# Antibody Fv design against a Lactobacillaceae transglycosylase

Target transglycosylase (residues cited without VH or VL are the target's): MTSHAATLSVAQQIKNINAPLSAKNKAAKFWIAMHESGGSYTARNGNCYGRYQLLITYLHGNYSAVNQEKVANEYVKGRYGSWIKAKKFWQIHHWY

Starting Fv, numbered sequentially along each chain: VH: QVQLQESGPGLVKPSETLSLTCAVSGYSLNSKFKVGWIRQPPGKGLEWIGSINILGLANYNPSLKSRVTISVDTSKNQFSLKLSSVTAADTAVYYCAGIRKDDNSFGNWGQGTLVTVSS VL: QSVLTQPPSVSAAPGQKVTISCSGSSSDLDFLGISWYQQLPGTAPKRLIYDNSKRSSGIPDRFSGSKSGTSATLGITGLQTGDEADYYCGTLDIDTGVVFGGGTKLEIK

Structure prediction before any mutation:
């Protein structure tokens, strides 16, 4: 008797990663994703990769959507404090 | 390494338009690079005028916004500053400086050019 | 209306250490990167430090930067007469664009 261990779908894992964000921060994160990549997890622009167009080295070789979501949250918290502030910065300076 | 050089008239009459050009060399311009214009009245501090990227998206110091236009000619790697309706208060050394996305700061500066507003 | 406040001047003897402060008026400065610029007499500014503590290429390690909350500090050790200059802090702000401090004159006595 063996059962496959239940695994969370990619969508559920991303939901869990973003669950601590307020509704306004989730909206700001989505806004940045659309303006950086159109939402694509595989977008490339020079050394920037994925949905949030992070430097590819920040992903440490893990290009999965799940890791992109985690690393983007860490980048924004460390650099801007919140996604709302990252969006304001983007609107003034046209990048984040 | 990026090099920037300002050029333009050193003397401008009151009420006229100050017009400067910044030539960028040693670097192929891309979307991760902007040019900012900064001025410094003699003996005073630095004042940011505005910045622009290669797509022509600009932002301006609110105190100058009504009089300032910054533009780019990507075919020539040149950026331009126009400041209208100048007065003696606009006498300053004018700098252009490069901003990189990774640094979010002015990593490379031109030598600056003095513009005097005088009859 | 973000403001970066610097002391107008500091002084020290050759070989000593100084710090130059840059105090921000906005809590957004908790997270925004601070840069530091040296302007030698009659020359253009040169970036020393960006992103609070990262040295520009070619800047010796006797120049250091740090930030705590909304206050940033430039440290200079082993002072040389050639360090006599004006020093500016700056940031890309989220409200108005780019902000510079008023500048600090370093005198070597």
């Amino acid at each position: 008797m063996t059962s496959h261990a239940a695994t969370l779908s990619v969508a559920q894992q991303i939901k869990n990663i973003n669950a601590p964000l307020s509704a306004k921060n989730k909206a700001a994160k989505f806004w940045i994703a659309m303006h950086e990549s159109g939402g694509s997890y595989t977008a490339r622009n020079g050394n920037c990769y994925g949905r949030y167009q992070l430097l590819i080295t920040y992903l440490h070789g893990n290009y999965s959507a799940v890791n992109q979501e985690k690393v983007a949250n860490e980048y924004v918290k460390g650099r801007y404090g919140s996604w709302i502030k990252a969006k304001k910065f983007w609107q003034i300076h046209h990048w984040y | 390494q990026v090099q920037l050089q300002e050029s333009g008239p050193g003397l401008v009459k009151p009420s006229e338009t100050l017009s400067l050009t910044c030539a960028v060399s040693g670097y192929s311009l891309n979307s991760k690079f902007k040019v900012g214009w900064i001025r410094q009245p003699p003996g005073k501090g630095l004042e940011w005028i505005g910045s622009i990227n290669i797509l022509g998206l600009a932002n301006y110091n609110p105190s100058l916004k009504s009089r300032v236009t910054i533009s780019v000619d990507t075919s020539k790697n040149q950026f331009s500053l126009k400041l209208s309706s100048v007065t003696a208060a606009d006498t300053a050394v004018y700098y252009c400086a490069g901003i990189r996305k990774d640094d979010n700061s002015f990593g490379n500066w031109g030598q600056g050019t003095l513009v005097t507003v005088s009859s | 209306q973000s403001v970066l406040t610097q002391p107008p001047s500091v002084s020290a003897a050759p070989g000593q250490k100084v710090t130059i402060s840059c105090s921000g008026s906005s809590s957004d400065l908790d997270f925004l990167g601070i840069s530091w610029y040296q302007q030698l007499p009659g020359t253009a500014p040169k970036r020393l430090i960006y992103d609070n503590s990262k040295r520009s290429s070619g800047i010796p390690d006797r120049f250091s930067g740090s930030k705590s909350g909304t206050s940033a500090t430039l440290g200079i050790t082993g002072l040389q007469t050639g360090d006599e200059a004006d020093y500016y802090c700056g940031t890309l702000d989220i409200d108005t664009g780019v902000v510079f401090g008023g500048g600090t004159k370093l005198e070597i006595k």

All structures and outcomes here were predicted computationally, and none was tested experimentally.

## VH F33Y, D102E and N104Q

VH F33 in CDR-H1 grazed W95. In CDR-H3, VH D102 brushed L55 and R79, while VH N104 packed on F89 and hydrogen-bonded to W95. With all three substituted, predicted affinity increased, and this became the best design so far.

VH Y33 stayed peripheral, but VH E102 packed on L55. VH Q104 kept F89 and hydrogen-bonded to R79, Y80 and the Y96 backbone, and VH K32 gained a salt bridge with E36. The longer CDR-H3 side chains may have reached the target more easily, though no substitution was tested alone.

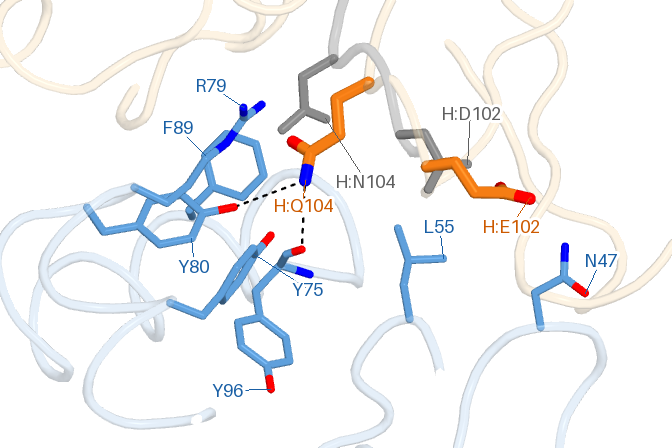
VH N104Q and D102E near target L55, R79, Y80, F89 and Y96, with old side chains gray, new ones orange and target residues blue. Throughout, dashed lines are the polar contacts of just the one model drawn; only those that persist from model to model count as bonds in the text.

## VH A58K

VH A58 in CDR-H2 made only marginal contact with H94. The lysine variant ranked about the same and was not kept. Its contact was equally faint, suggesting that the added length and charge found no partner.

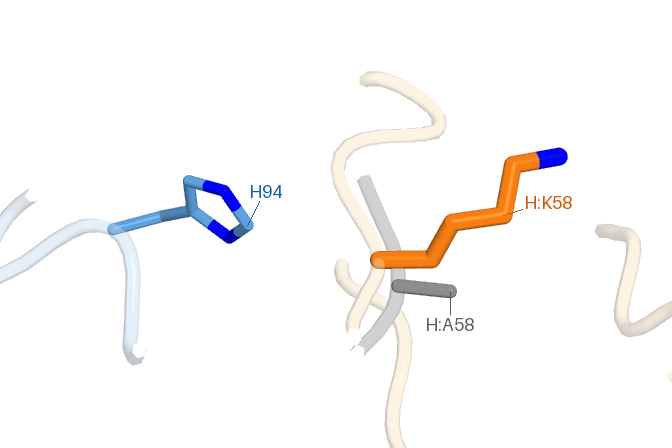
VH A58K beside target H94.

## VL F31R, I94T and D95N

VL F31 in CDR-L1 lay against Y80 and G81. In CDR-L3, VL I94 packed on K85, K88 and F89, and VL D95 by now only skimmed I92. The variant outperformed the best design so far in silico and replaced it.

VL R31 kept the packing, extended it to R79 and hydrogen-bonded to the backbone of K77 and G78. Arginine can donate to exposed carbonyls near a helix end, as phenylalanine cannot. VL T94 retained only F89, and VL N95 hydrogen-bonded to K88. The new polar contacts plausibly helped, but their shares are unknown.

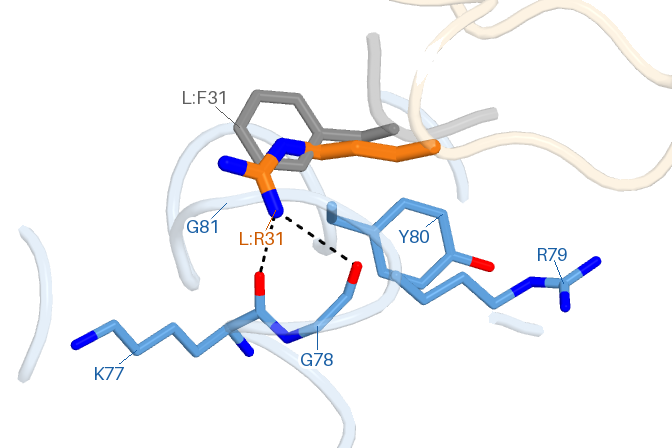
VL F31R with target K77, G78, R79, Y80 and G81.

## VH N30T and N59H, VL G97W

VH N30 rested on N45, VH N59 packed on I92 and hydrogen-bonded to its backbone, and VL G97 grazed I92 and H93. Substituting them together ranked far lower, and the variant was dropped.

No reliable binding pose emerged. Larger rings at VH 59 and VL 97 may have crowded the surface around I92, but without a pose this is conjecture.

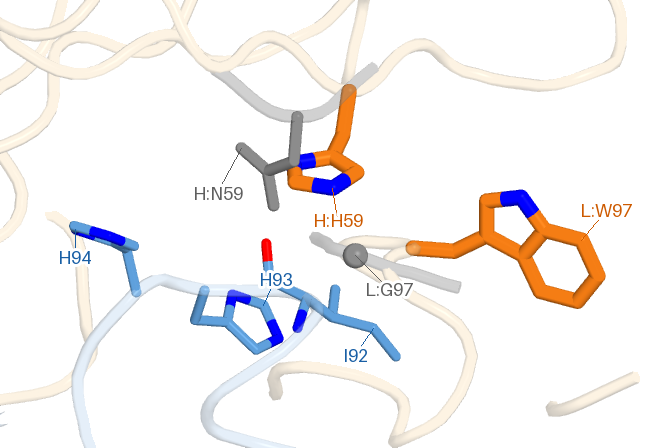
VH N59H and VL G97W with target I92, H93 and H94.

## VH Y33R and N59Y, VL L92Y

VH Y33 brushed W95, VH N59 held the I92 backbone, and VL L92 in CDR-L3 packed on F89 and H93. Predicted affinity fell sharply with these substitutions, which were discarded.

The complex could not be placed with confidence. The tyrosines might have been too bulky for sites occupied by smaller residues, although a cost from VH R33 cannot be excluded.

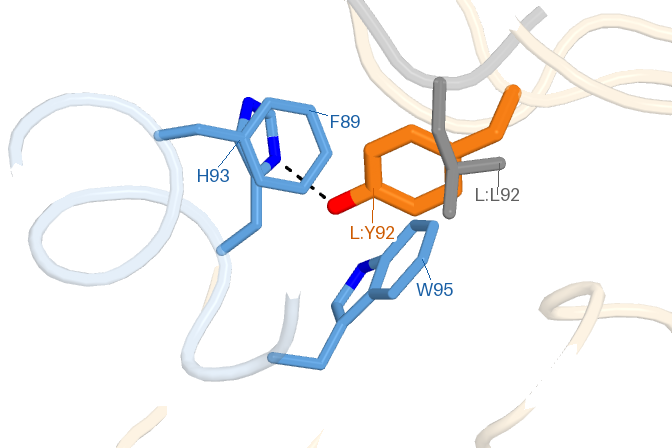
VL L92Y with target F89, H93 and W95.

## VL L32E, D51P and N95Q

VL L32 lightly touched R79, Y80 and F89, VL D51 in CDR-L2 formed a salt bridge with R79, and VL N95 hydrogen-bonded to K88. This variant underperformed in silico and was set aside.

Neither VL E32 nor VL P51 kept a stable contact, and VL Q95 merely grazed I92. Beyond the lost contacts, proline may have distorted its loop, and glutamate may have suited the nearby aromatic rings poorly.

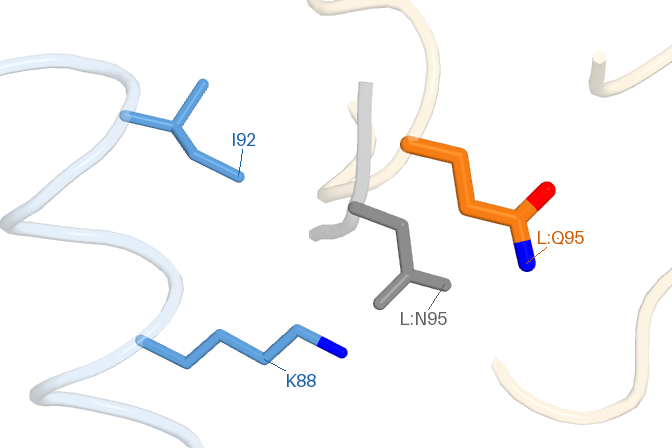
VL N95Q near target K88 and I92.

## VH K34L, A58H and K101Y

VH K34 packed on W95 and hydrogen-bonded to the H93 backbone, and VH A58 skimmed H94. VH K101 packed on C48 and W95 and bonded to the Q53 backbone. The combination was expected to reduce affinity greatly and was not adopted.

VH Y101 packed broadly on C48, L55, W95 and Y96, and the backbone of VH H58 bonded to H94. VH L34 kept W95 but lost the H93 bond, and VL D51 lost its salt bridge. Removing the lysine's hydrogen-bond donor at VH 34 is one possible cause, and the added packing did not rescue the variant.

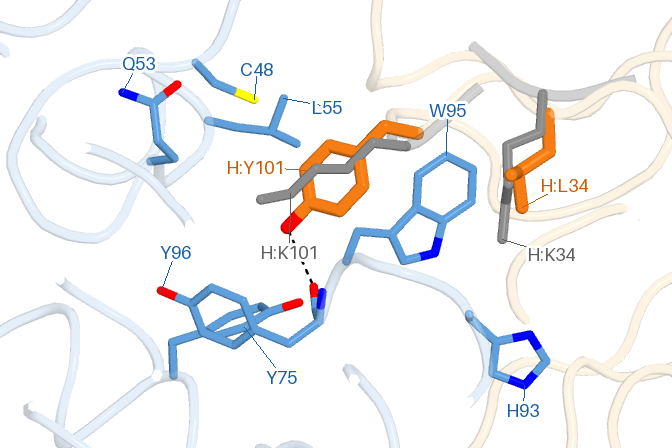
VH K101Y and K34L with target C48, Q53, L55, H93, W95 and Y96.

## VH Q104K

In the best design so far, the only steady contact of VH Q104 was a hydrogen bond to the Y96 backbone. Lysine ranked higher and was carried forward.

VH K104 kept that bond, added one to Y75, and packed on R79, F89, W95 and Y96. Elsewhere, VH K101 formed a salt bridge with E36 and the VH K32 backbone bonded to W95. Lysine's long aliphatic stem suits aromatic surroundings while its amine reaches oxygen acceptors, which apparently outweighed the like charge of nearby R79.

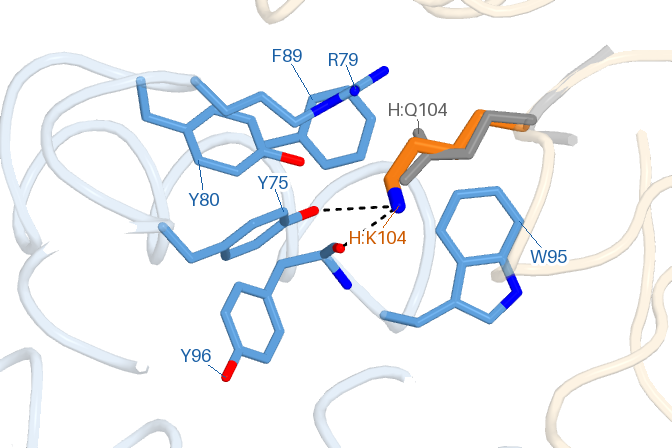
VH Q104K among target Y75, R79, F89, W95 and Y96.

## VH L57P and K104N, VL R31Y

VH L57 packed on H94, VH K104 sat among the aromatic residues, and VL R31 bonded to the K77 and G78 backbone. The variant ranked far lower and was abandoned.

VH P57 still touched H94. VH N104 bonded to Y80 and W95 but packed only on F89, while VL Y31 kept Y80 and G81 without the backbone bonds. Shortening VH 104 probably contributed, given the gain with lysine alone, though the other substitutions may also have hurt.

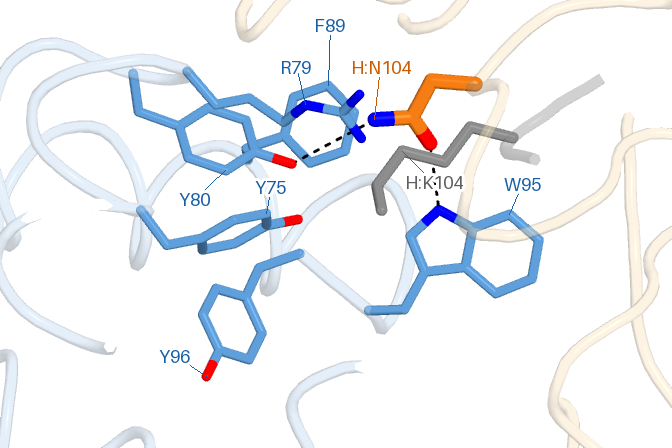
VH K104N with target Y75, Y80, F89, W95 and Y96.

## VH I99V

VH I99 in CDR-H3 packed against W95. Valine left predicted affinity essentially unchanged, so isoleucine stayed. The smaller side chain still reached W95, suggesting that the extra carbon was dispensable.

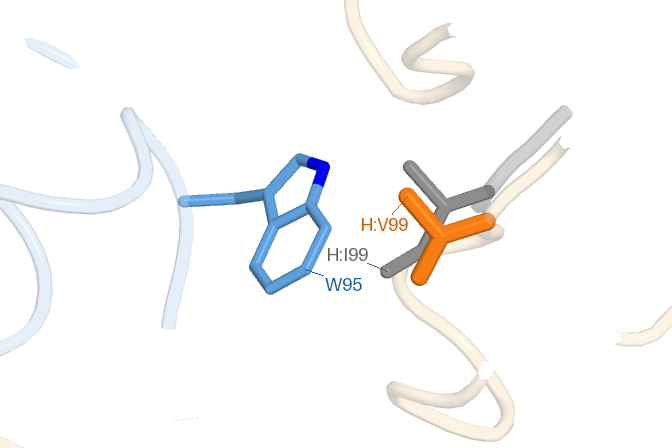
VH I99V against target W95.

## VH N30Y, VL D93I and T96S

VH N30 packed on and hydrogen-bonded to N45, the VL D93 backbone bonded to H93, and VL T96 grazed I92. A large drop in predicted affinity ruled this variant out.

VH Y30 kept the packing but not the hydrogen bond, and VL N95 lost K88. VL I93 and VL S96 made the same contacts as their predecessors. These modest changes do not explain so large a drop.

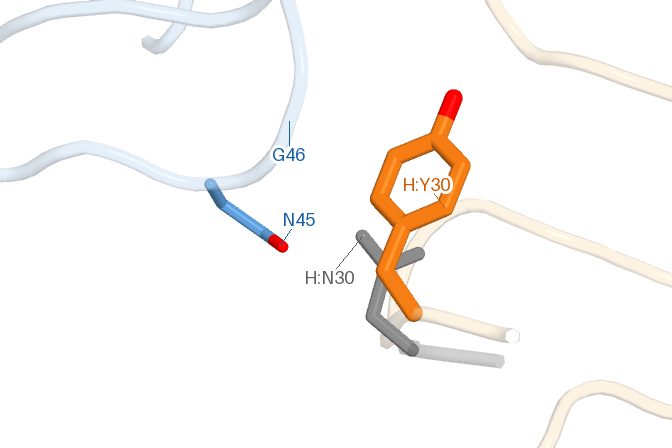
VH N30Y near target N45 and G46.

## VH K32L, L57V and N59V

VH K32 formed a salt bridge with E36, packed on N45, Q53 and W95, and bonded to W95 through its backbone. VH L57 contacted H94, and VH N59 held I92. The variant underperformed badly in silico and was rejected.

Its pose was too uncertain to read contacts from. Leucine cannot pair with E36, and a valine side chain cannot hydrogen-bond to I92, so either loss could have mattered.

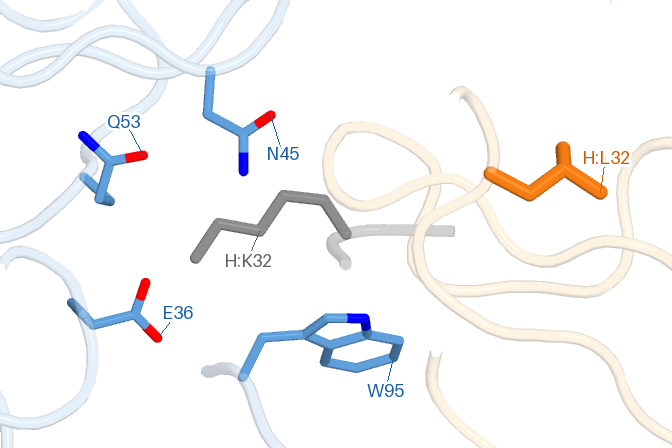
VH K32L, laid onto the earlier design's pose, with target E36, N45, Q53 and W95.

## VL L92I

VL L92 now packed on F89, H93 and W95. Its isomer isoleucine was expected to reduce affinity substantially, and leucine was retained.

VL I92 kept F89 and H93 but lost W95, and VH K34 lost a hydrogen bond to H94. New contacts from VH N59 and VL T94 did not compensate. Isoleucine branches closer to the backbone, so this aromatic cluster probably demands a particular shape as well as hydrophobicity.

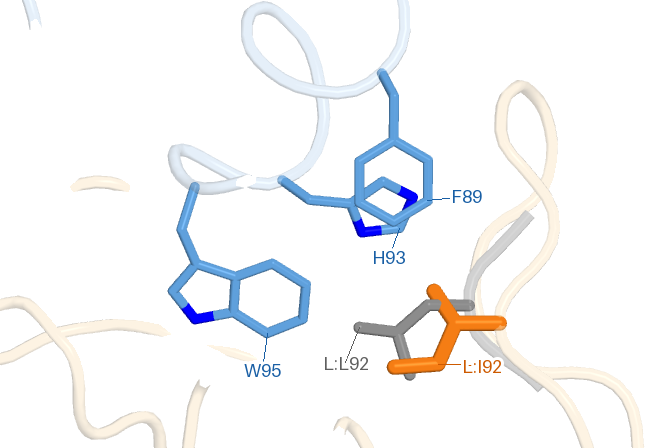
VL L92I with target F89, H93 and W95.

## VH K101Q

VH K101 paired with E36, packed on C48 and W95, and bonded to the Q53 backbone. Glutamine performed comparably in silico and was not taken forward.

VH Q101 kept W95 and bonded to the Y96 backbone instead. The salt bridge was apparently replaceable, perhaps because VH K32 also paired with E36.

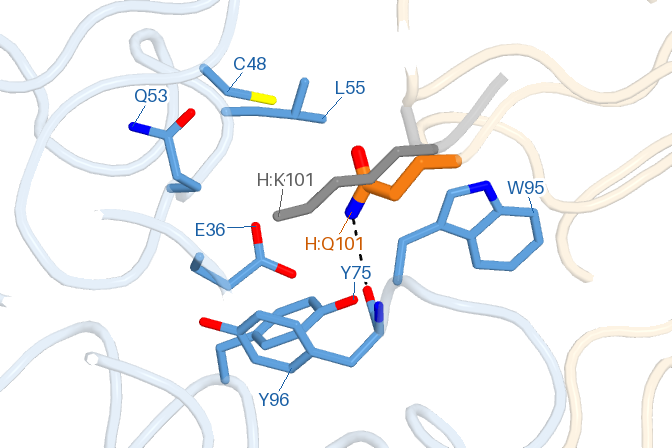
VH K101Q with target E36, C48, Q53, W95 and Y96.

## VH L57I, VL D28E and L92N

VH L57 lay on H94, VL D28 had no persistent contact, and VL L92 met F89, H93 and W95. Predicted affinity decreased steeply, leaving the best design so far in place.

VH I57 kept H94, and VL E28 gained a salt bridge with K85. However, VL N92 lost W95, and VH N30 lost N45. The resemblance to VL L92I makes position 92 the likeliest cause.

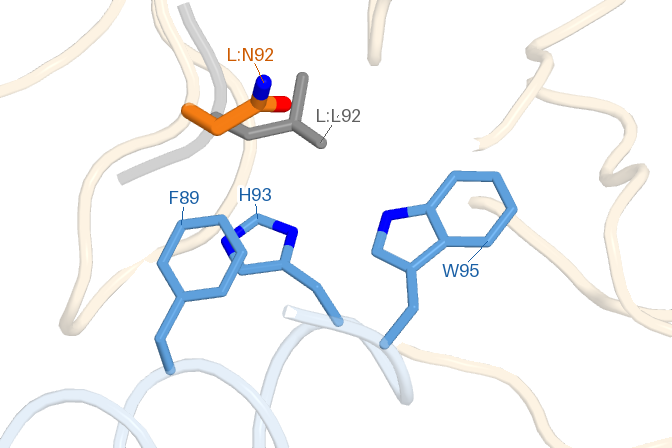
VL L92N with target F89, H93 and W95.

## VH A58N and I99L, VL G97E

VH A58 brushed H94, VH I99 packed on W95, and VL G97 skimmed I92 and H93. The variant ranked lower and was not kept.

The VH substitutions preserved their contacts. VL E97 packed on I92 and bonded to H93 through its backbone, while VH N59 lost its I92 packing and VL N95 its K88 bond. The glutamate may have displaced neighbouring residues.

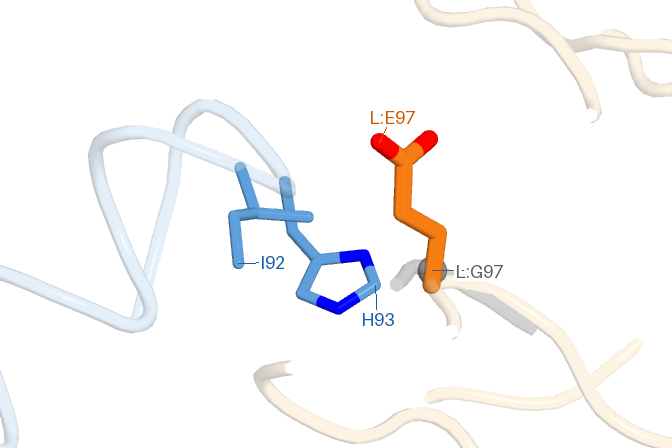
VL G97E beside target I92 and H93.

## VH L57M

VH L57 packed on H94. With methionine, predicted affinity held steady, and leucine remained.

VH M57 reached W90 as well as H94, while VH N30 lost its N45 packing and VL N95 its K88 bond. These changes either cancelled out or mattered little.

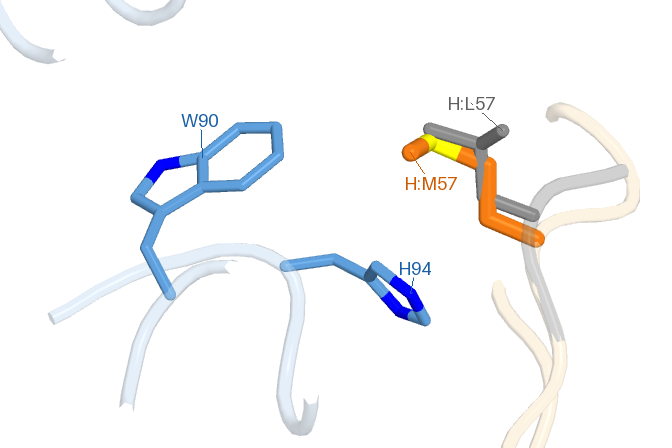
VH L57M with target W90 and H94.

## VL D51Y

VL D51 formed a salt bridge with R79. The tyrosine variant ranked level with the best design so far and did not replace it.

VL Y51 packed on R79 instead. Aromatic rings can lie favorably against arginine, which may have made up for the lost charge pair.

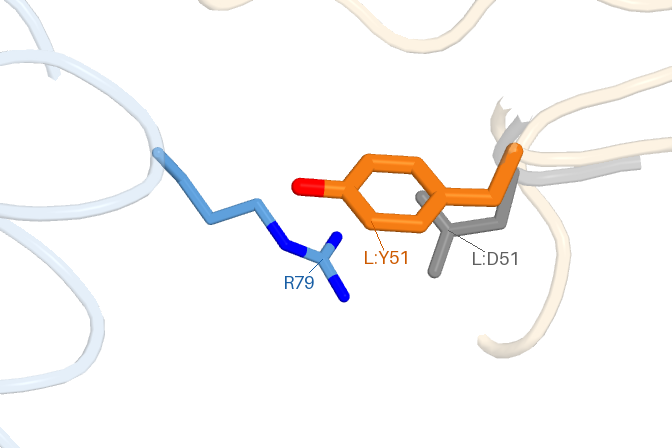
VL D51Y beside target R79.

## Final design

The best design overall was the VH Q104K variant: VH: QVQLQESGPGLVKPSETLSLTCAVSGYSLNSKYKVGWIRQPPGKGLEWIGSINILGLANYNPSLKSRVTISVDTSKNQFSLKLSSVTAADTAVYYCAGIRKEDKSFGNWGQGTLVTVSS VL: QSVLTQPPSVSAAPGQKVTISCSGSSSDLDRLGISWYQQLPGTAPKRLIYDNSKRSSGIPDRFSGSKSGTSATLGITGLQTGDEADYYCGTLDTNTGVVFGGGTKLEIK

Relative to the start, it carried VH F33Y, D102E and N104K and VL F31R, I94T and D95N. It ranked far higher, with a confidently predicted interface.

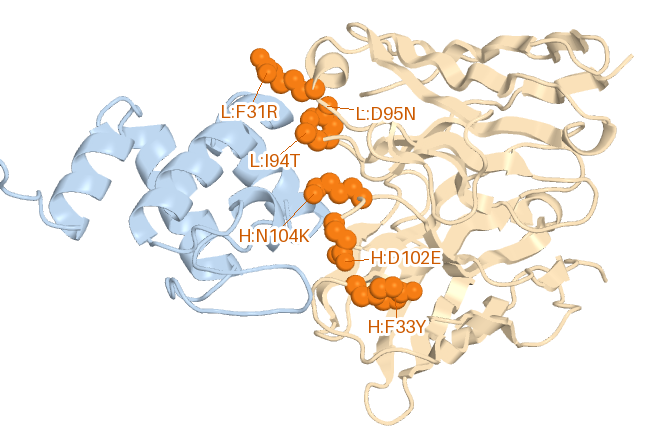
The final complex, with the target pale blue, the binder pale orange and side chains that differ from the start as orange spheres.

## What the target wants from a binder

The predictions favored close packing around target F89, H93 and W95, combined with hydrogen bonds to the target backbone. Single substitutions gave the clearest evidence: lysine at VH 104, reaching Y75 and Y96, and leucine at VL 92, fitted against the aromatic cluster.

Support was less direct for arginine at VL 31 by K77 and G78, lysines at VH 32 and 34 by E36 and H93, and asparagine at VH 59 by I92. Every variant that replaced VH N59 lacked a reliable pose, though each carried other substitutions. There was more freedom at VH 57 (leucine or methionine), VH 58 (alanine or lysine), VH 99 (isoleucine or valine), VH 101 (lysine or glutamine) and VL 51 (aspartate or tyrosine).

The predictions argued against reshaping VL 92 and, more tentatively, against crowding target I92 or trading backbone-binding donors for hydrophobic side chains. Extra packing or a new salt bridge did not guarantee a higher rank.